# Varying a nanobody against a cupin domain protein

The target is a cupin domain protein from the Bacteroidota/Chlorobiota group: MDTIQEKILPKLLLLDKKDQHKVLRVTGEAGMSMPEHISTKEAVVIIQEGEATFEIDHKNYNLKKDDVFIIPAGAKHKLDIQSNFQAVVIMDIDSQIEFIN

The starting binder is a 126-residue nanobody: EVQLVESGGGLVQPGGSLRLSCAASGRAVSDIHMAWYRQAPGKGRELVAGISDLEIIYYADSVKGRFTISRDNAKNTLYLQMNSLRPEDTAVYYCVADEDTDEFYIDLAPIRYDYWGQGTLVTVSS

Backbone model:
Amino acid sequence: MDTIQEKILPKLLLLDKKDQHKVLRVTGEAGMSMPEHISTKEAVVIIQEGEATFEIDHKNYNLKKDDVFIIPAGAKHKLDIQSNFQAVVIMDIDSQIEFIN
Amino acid sequence: EVQLVESGGGLVQPGGSLRLSCAASGRAVSDIHMAWYRQAPGKGRELVAGISDLEIIYYADSVKGRFTISRDNAKNTLYLQMNSLRPEDTAVYYCVADEDTDEFYIDLAPIRYDYWGQGTLVTVSS
Repeated sequence: MDTIQEKILPKLLLLDKKDQHKVLRVTGEAGMSMPEHISTKEAVVIIQEGEATFEIDHKNYNLKKDDVFIIPAGAKHKLDIQSNFQAVVIMDIDSQIEFIN
Repeated sequence: EVQLVESGGGLVQPGGSLRLSCAASGRAVSDIHMAWYRQAPGKGRELVAGISDLEIIYYADSVKGRFTISRDNAKNTLYLQMNSLRPEDTAVYYCVADEDTDEFYIDLAPIRYDYWGQGTLVTVSS
């Protein structure tokens, strides 16, 4: 009988939402990933815990606790979580996350 | 309580386009999870596209690149723009909503939608 390893997707939690911005928390464990997606407006990402590899416009970035970066509007990106991960994402209230394929 | 009324269904040729509308009342469409389900004759209901109150957008593989979900907050209306329609898209399309929104998985799959519209028929045929 084969052992089946479940793949668990990252979770999103709304932290706050006001007139112009929304703030999300992304959490996940090692081995989780977010498929390729875009945000329709810029997204500010602040890594609070753990490490993840981000592929943005075909380049890989290893990001860890205290790193801050901005994902440009429309830039295709995905992430692979390397260790117990937590990040804050700040977005325009009208920004949309769209999965590509 | 949330009330949902669909419109915009009809007969269309393969390759054609339709836009479905879902007028909502009771809650702002920006504050709830909403989605379109469809049920083809003799088949179960399937999730077609969803949009969360956080603007996370999901599409079923069968409709990616052809359908676009959106909403107009001023009109409190959810839309499904359907392009490049195929005979297999023939179904009754339902607008659905759920109010339980604090935490969710990115693919929206575990959301249970408690509010359903009456449905609007889309027929894709020559």

The target site lies mostly on strands, with contributions from loops and a helix. Its hydrophobic residues include Leu9, Leu12, Leu14, Leu24, Met34, Ile97 and Phe99, and its polar ones include Glu6, Lys11, Lys17, Lys22 and Gln96.

Every verdict on binding here, like every structure, comes from computation rather than measurement. Each round mutates the incumbent, the best design so far, and is compared with it. All mutations lie in the binder's recognition loops, CDR1 to CDR3, and numbering is sequential along each chain.

## Arginine for Glu55, isoleucine for Asp107

Is it true that arginine in place of Glu55, with isoleucine in place of Asp107, would favor binding?

No, the pair is predicted to disfavor it. CDR2 and CDR3 each lose a negative charge, but neither this variant nor the start can be placed reliably on the target, so contacts offer no explanation.

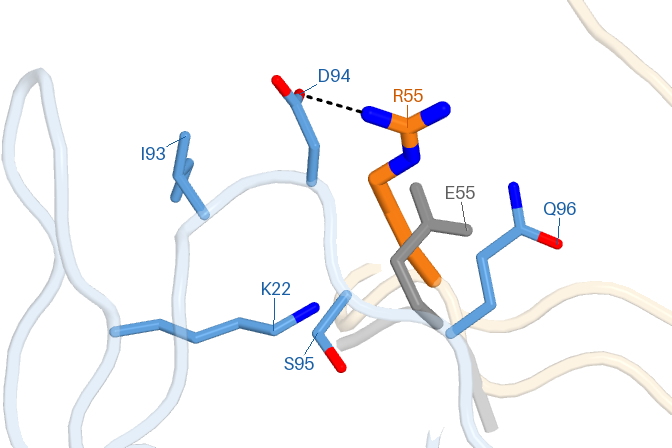
Arginine (orange) in place of Glu55 (gray), with target residues including Lys22, Asp94 and Gln96 in blue. These views use one predicted model apiece and draw its polar contacts as dashes; the discussion ignores those that don't recur across predictions.

## Valine for Ile56, glycine for Phe104

Would valine in place of Ile56 and glycine in place of Phe104 leave the target more firmly bound?

No, about as firmly, by prediction. One mutation shortens a CDR2 side chain and the other removes a CDR3 ring. The binder's placement stays uncertain, and neither is kept.

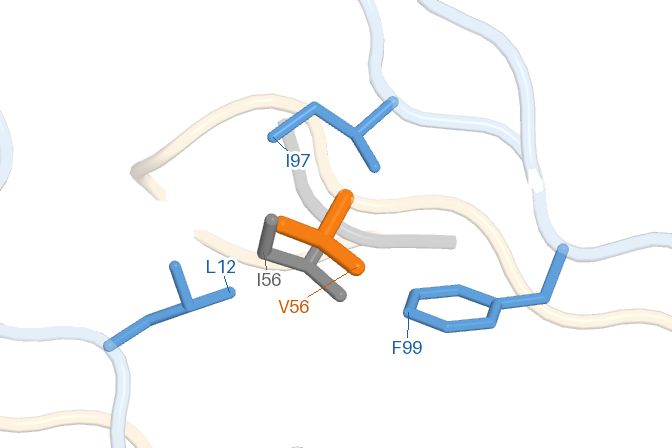
Valine in place of Ile56, with target Leu12, Ile97 and Phe99.

## Aspartate for Ser30, valine for Ile56

How do aspartate in place of Ser30 and valine in place of Ile56 affect binding strength?

Predicted strength is essentially unaffected. With an extra charge in CDR1 and a smaller side chain in CDR2, there is still no dependable model of the complex. The start stays.

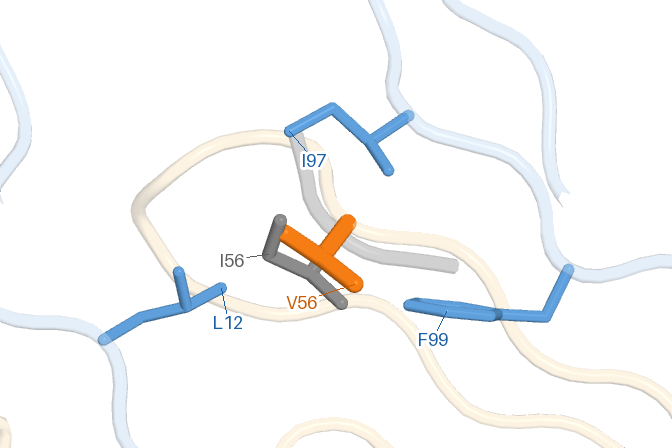
Valine in place of Ile56, shown with the target's Leu12, Ile97 and Phe99.

## Leucine for Tyr105

Does leucine in place of Tyr105 improve recognition of the target?

No, predicted recognition worsens. The aromatic ring or its hydroxyl may be useful in CDR3, though there are no trustworthy contacts to check that against.

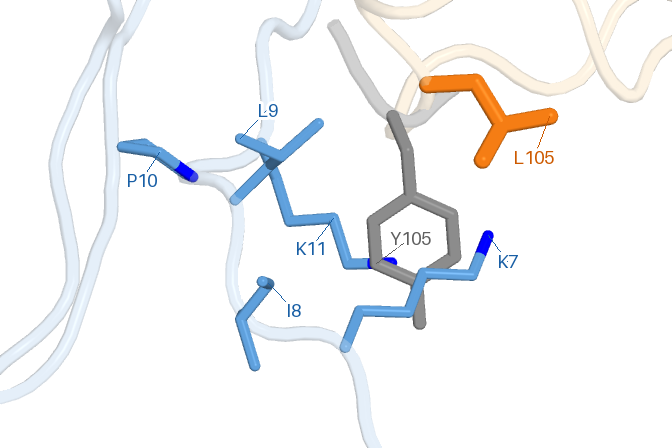
Leucine in place of Tyr105, with target residues Lys7 through Lys11.

## Tyrosine for Ile56, alanine for Tyr105

Is it true that tyrosine in place of Ile56, with alanine in place of Tyr105, would favor binding?

No, this is expected to disfavor it. Losing Tyr105 again accompanies a decline, but the bulkier residue in CDR2 could also contribute, and the geometry remains unresolved.

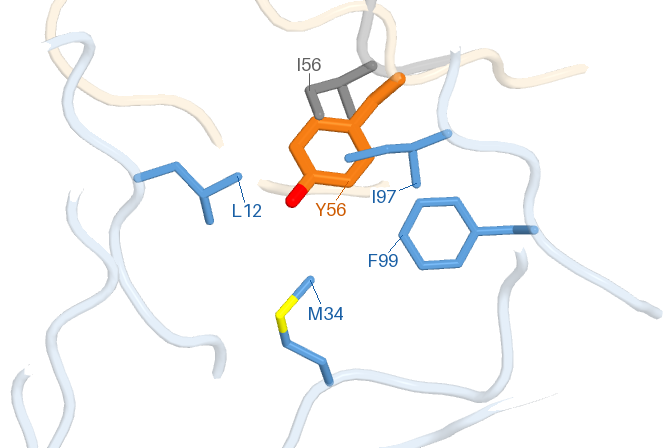
Tyrosine in place of Ile56, with target Leu12, Met34, Ile97 and Phe99.

## Tyrosine for Asp53

Might tyrosine in place of Asp53 give a firmer hold on the target?

No, the computed hold is about the same. Trading a CDR2 acid for an aromatic ring leaves the binder's position in doubt, and Asp53 stays.

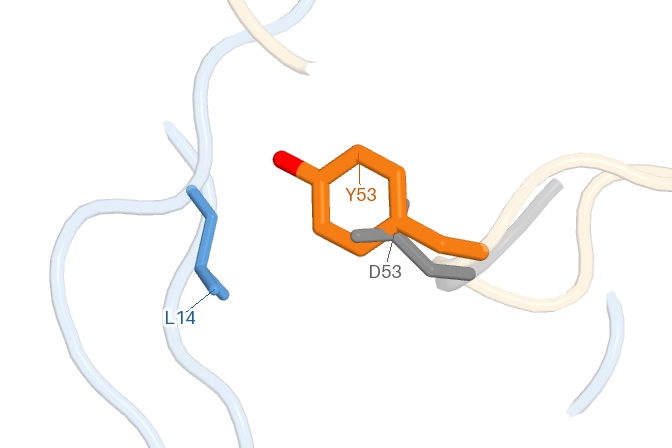
Tyrosine in place of Asp53, with target Leu14.

## Threonine for Asp102

What does threonine in place of Asp102 do to binding strength?

Modelled strength hardly changes. CDR3 exchanges a negative charge for a hydroxyl, no clear binding arrangement emerges, and the start remains the incumbent.

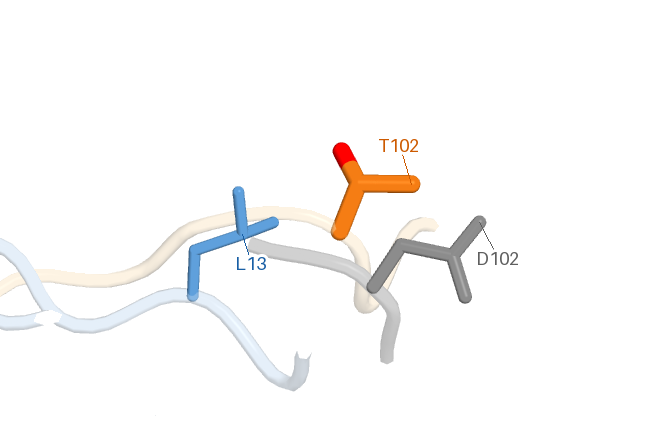
Threonine in place of Asp102, with target Leu13.

## Isoleucine for Leu54, glycine for Phe104

Do isoleucine in place of Leu54 and glycine in place of Phe104 improve recognition?

Yes, predicted recognition improves greatly, and this becomes the incumbent. A well-defined complex now appears. In CDR2, Ile54 nestles against target Leu12, Leu14 and Leu24 and makes a backbone hydrogen bond to target Lys22. In CDR3, Gly104 pairs backbone to backbone with target Leu12.

Isoleucine branches closer to the backbone than leucine and may fit this leucine patch better, while glycine may let CDR3 approach the strand. This round isolates neither, though glycine brought no gain earlier alongside Leu54 and Val56.

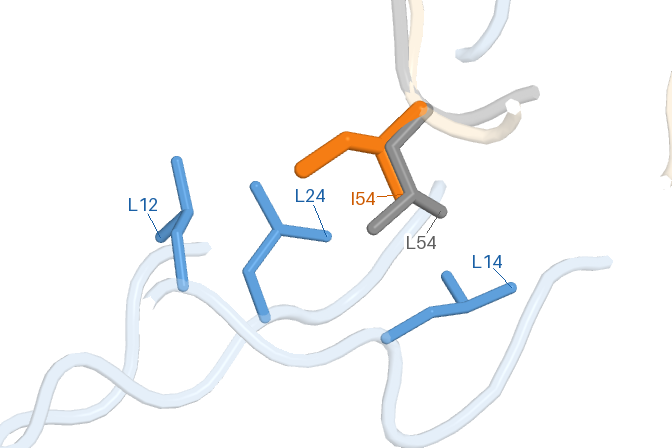
Isoleucine in place of Leu54, with target Leu12, Leu14 and Leu24.

## Aspartate for Glu55, serine for Asp102

Is it true that aspartate in place of Glu55, with serine in place of Asp102, would favor binding?

Yes, predicted binding improves, and both are carried forward. Like the glutamate, Asp55 rests against target Gln96 and shares a backbone hydrogen bond with target Ile97, but it adds a salt bridge to target Lys22. Binder position 102 only grazes target Leu13, before and after. The shorter acid plausibly positions its charge better, although the two mutations are not tested apart.

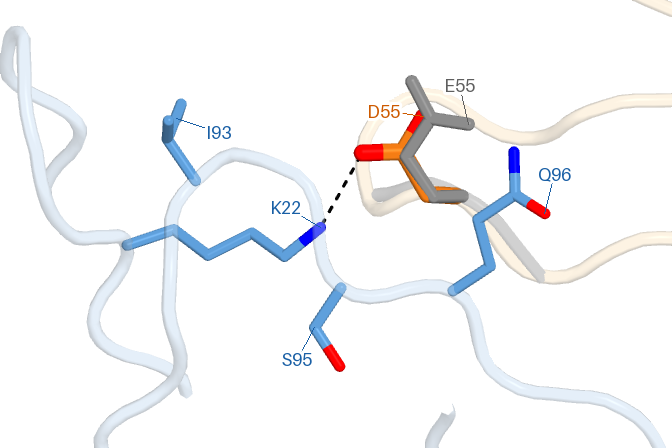
Aspartate in place of Glu55, with target Lys22, Ile93, Ser95 and Gln96.

## Asparagine for Tyr58

Would asparagine in place of Tyr58 leave the target more firmly bound?

No, about as firmly in the prediction, so it is not kept. Tyr58 in CDR2 has no lasting contact, and asparagine merely brushes target Phe99. Binder Ile56 gains contact with target Leu12, to no evident benefit. Position 58 seems peripheral.

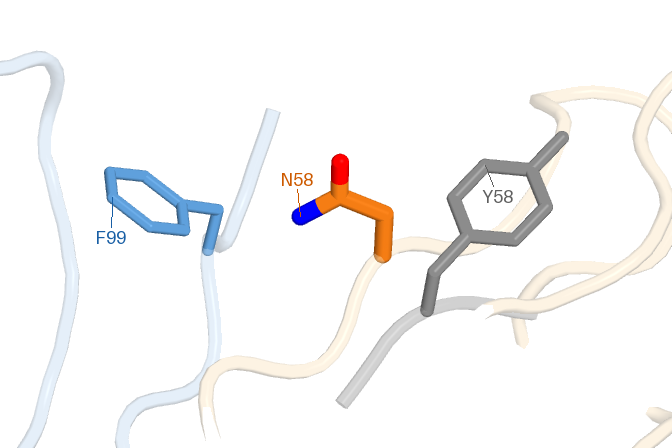
Asparagine in place of Tyr58, with target Phe99.

## Glutamate for Asp55, serine for Gly104

What is the impact of glutamate in place of Asp55 and serine in place of Gly104?

Predicted binding strength falls sharply. Glu55 gains a hydrogen bond to target Gln96 but loses the salt bridge to target Lys22. Ser104 retains the backbone bond with target Leu12 and now also presses against that residue. The lost charge pair, crowding where glycine sat, or both may be responsible.

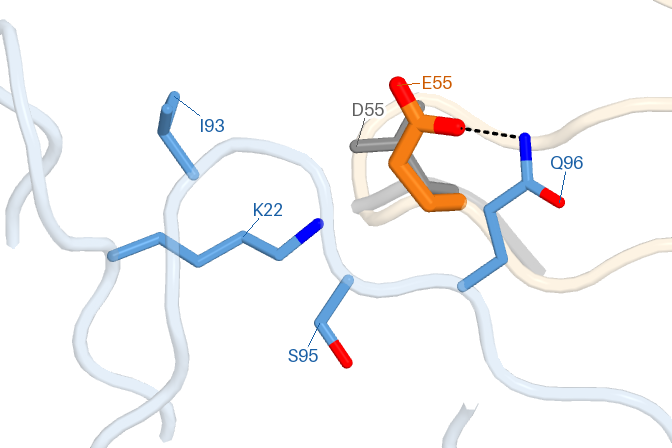
Glutamate in place of Asp55, with target Lys22, Ile93, Ser95 and Gln96.

## Glutamate for Ile56, lysine for Gly104

Do glutamate in place of Ile56 and lysine in place of Gly104 confer better recognition?

No, computed recognition is far worse, and the binder can no longer be placed reliably. In the incumbent, Ile56 lies against target Ile97 and Phe99, and Gly104 bonds to target Leu12. Burying charges among such hydrophobic residues is generally costly, so either mutation could be to blame.

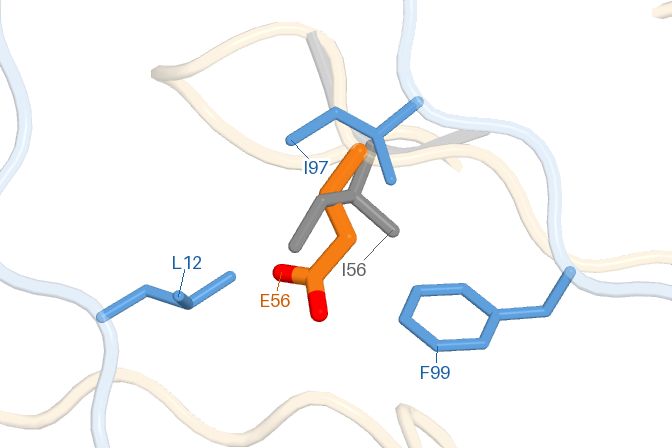
Glutamate in place of Ile56, with target Leu12, Ile97 and Phe99.

## Glutamate for Ser102, valine for Glu103

Is it true that glutamate in place of Ser102, with valine in place of Glu103, would favor binding?

No, the pair is predicted to disfavor it. Ser102 lightly touches target Leu13, and Glu103 skims target Lys11 and Leu13, while neither replacement holds a contact. Shifting the acid along CDR3 may weaken an attraction to that lysine, but such faint contacts explain little.

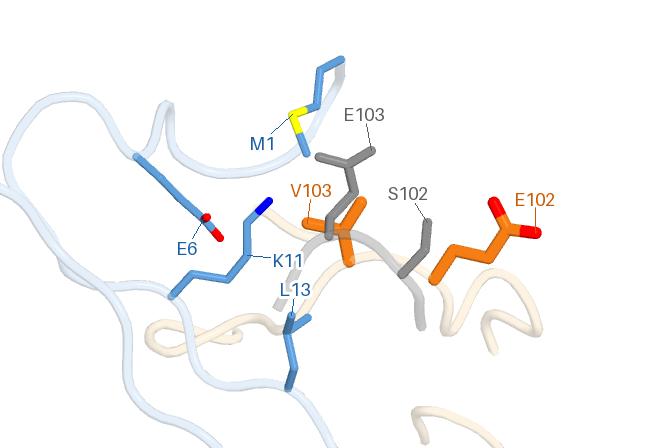
Glutamate in place of Ser102 and valine in place of Glu103, with target Glu6, Lys11 and Leu13.

## Asparagine for Asp55, valine for Ile106

Might asparagine in place of Asp55 and valine in place of Ile106 hold the target more firmly?

No, much less firmly, as modelled. Asn55 hydrogen-bonds to the backbone of target Ser95 but, being neutral, forfeits the salt bridge to target Lys22. In CDR3, Ile106 reaches target Leu9, Leu12, Met34 and Phe99, whereas the shorter valine keeps only Leu9 and Phe99. Binder Ile56 picks up target Leu12, apparently without compensating. Either loss could matter.

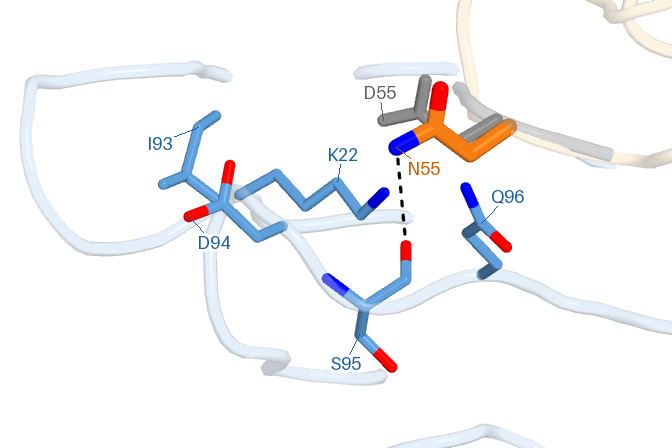
Asparagine in place of Asp55, with target Lys22, Ser95 and Gln96.

## Histidine for Ile57, valine for Asp107

How does binding strength respond to histidine in place of Ile57 and valine in place of Asp107?

It drops steeply in the prediction. His57 preserves this CDR2 position's contact with target Gln96 and backbone bond with target Ile97. Asp107 scarcely meets target Leu9, while Val107 gains a backbone bond with target Pro10 and contacts target Met34 and Phe99.

Elsewhere, however, binder Ile54 loses its bond to target Lys22, and binder Ile106 loses target Met34. The new contacts may come at the expense of better ones, though neither mutation can be singled out.

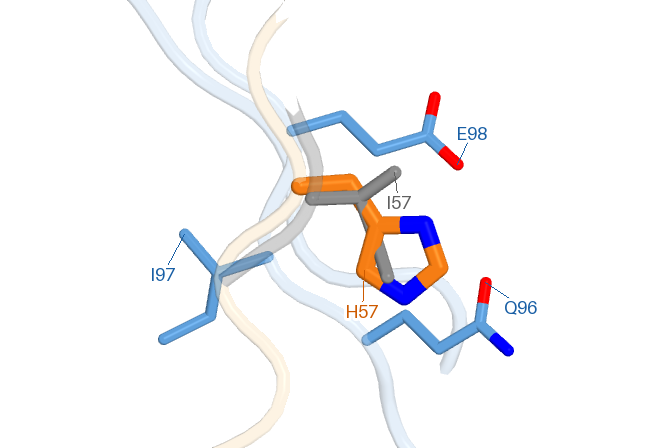
Histidine in place of Ile57, with target Gln96, Ile97 and Glu98.

## Leucine for Ile54, valine for Ile56

Do leucine in place of Ile54 and valine in place of Ile56 improve recognition?

No, predicted recognition worsens greatly. Leu54 keeps target Leu12 and Leu14 but loses target Leu24 and the bond to target Lys22. Val56 still meets target Ile97 and Phe99. Farther off, binder Ile106 shifts from target Leu9 to Pro10, and binder Lys64 reaches target Asn101. The contacts point toward position 54, without excluding a cost from valine.

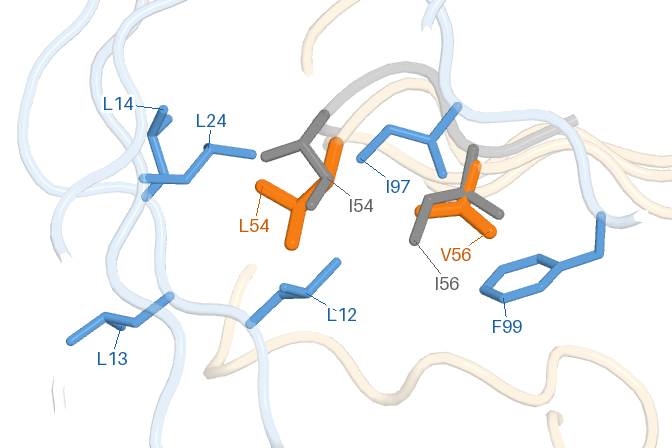
Leucine in place of Ile54 and valine in place of Ile56, with target Leu12, Leu14, Leu24, Ile97 and Phe99.

## Methionine for Ile54

Is it true that methionine in place of Ile54 would favor binding?

No, it is expected to disfavor it. Methionine covers the same target leucines plus Leu13, but the backbone bond to target Lys22 disappears. Binder Asp53 gains a backbone bond to target Lys17, and binder Ile106 again trades target Leu9 for Pro10. This lone mutation suggests that isoleucine's shape matters beyond its hydrophobicity.

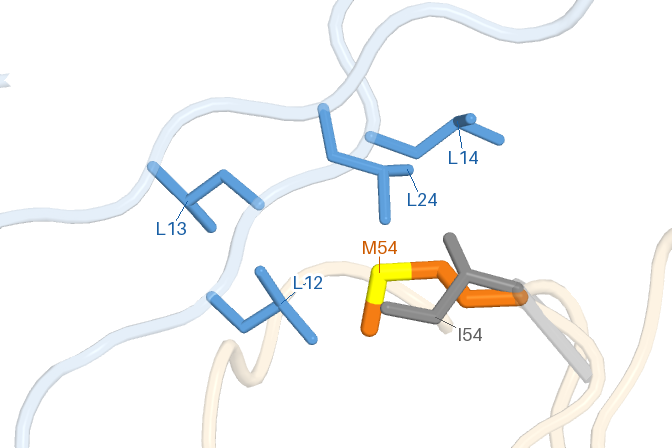
Methionine in place of Ile54, with target Leu12, Leu13, Leu14 and Leu24.

## Leucine for Ile54, asparagine for Asp55

Would leucine in place of Ile54 and asparagine in place of Asp55 give a firmer hold?

No, the computed hold is far weaker, and no reliable complex remains. Each mutation appeared in an earlier round with a lost link to target Lys22, so together they may undo the anchoring of CDR2.

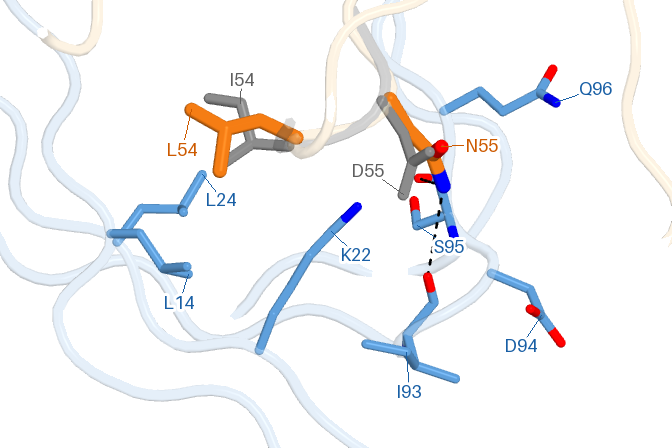
Leucine in place of Ile54 and asparagine in place of Asp55, with target Leu14, Lys22, Leu24 and Gln96.

## Leucine for Pro110

What does leucine in place of Pro110 do to binding strength?

Predicted strength increases, and the mutation is kept. The proline makes no persistent contact, whereas Leu110 leans on Glu6 in a target helix. Binder Tyr105 now also touches and hydrogen-bonds to that glutamate, and binder Glu103 gains a backbone hydrogen bond to target Lys11. Replacing rigid proline may let CDR3 settle closer, while leucine adds reach.

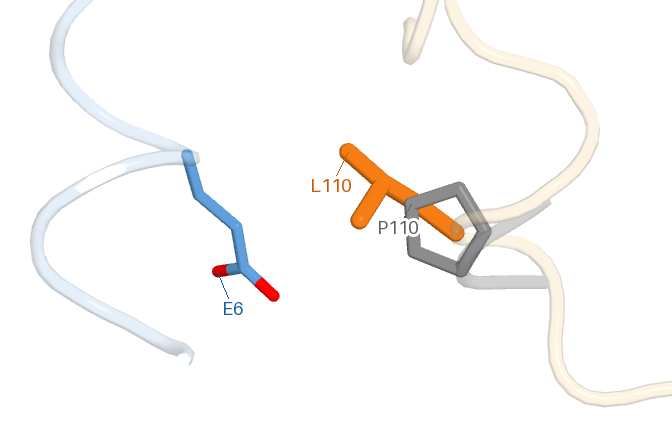
Leucine in place of Pro110, with target Glu6.

## Which design ranks highest?

The last incumbent does, with far better predicted binding than the start. It carries isoleucine in place of Leu54, aspartate in place of Glu55, serine in place of Asp102, glycine in place of Phe104 and leucine in place of Pro110.

Its sequence is: EVQLVESGGGLVQPGGSLRLSCAASGRAVSDIHMAWYRQAPGKGRELVAGISDIDIIYYADSVKGRFTISRDNAKNTLYLQMNSLRPEDTAVYYCVADEDTSEGYIDLALIRYDYWGQGTLVTVSS

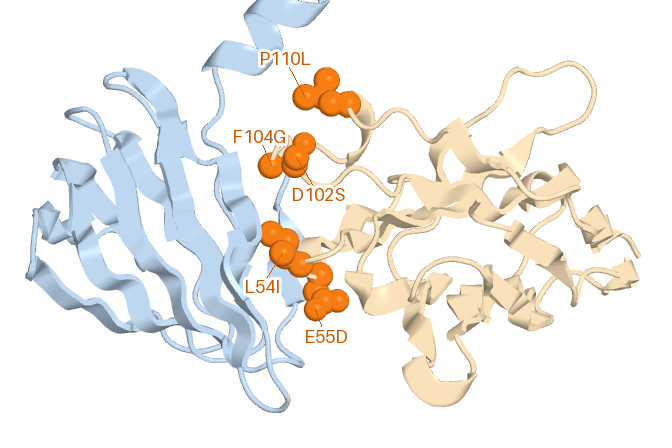
The whole final complex, with the target pale blue, the binder pale orange and side chains that differ from the start as orange spheres.

## What does this target want from a binder?

In CDR2, the predictions favor isoleucine at 54 against the target's leucine patch, aspartate at 55 for target Lys22, and a hydrophobic residue at 56 against target Ile97 and Phe99. The backbones of binder Asp55 and Ile57 pair with target Ile97. In CDR1, Ser30 and Asp31 engage target Lys17, though their contribution is not isolated.

In CDR3, they favor glycine at 104 beside target Leu12, isoleucine at 106 across target Leu9, Leu12, Met34 and Phe99, and tyrosine at 105 with leucine at 110 against target Glu6. Binder Glu103 adds a salt bridge to target Lys11.

The predictions argue against leucine or methionine at 54, a longer or neutral residue at 55, charge at 56, a side chain at 104, and shrinking 105 or 106, although much of that evidence comes from paired mutations. Extra contacts alone are a poor guide, since several variants gain some, disturb others and rank lower.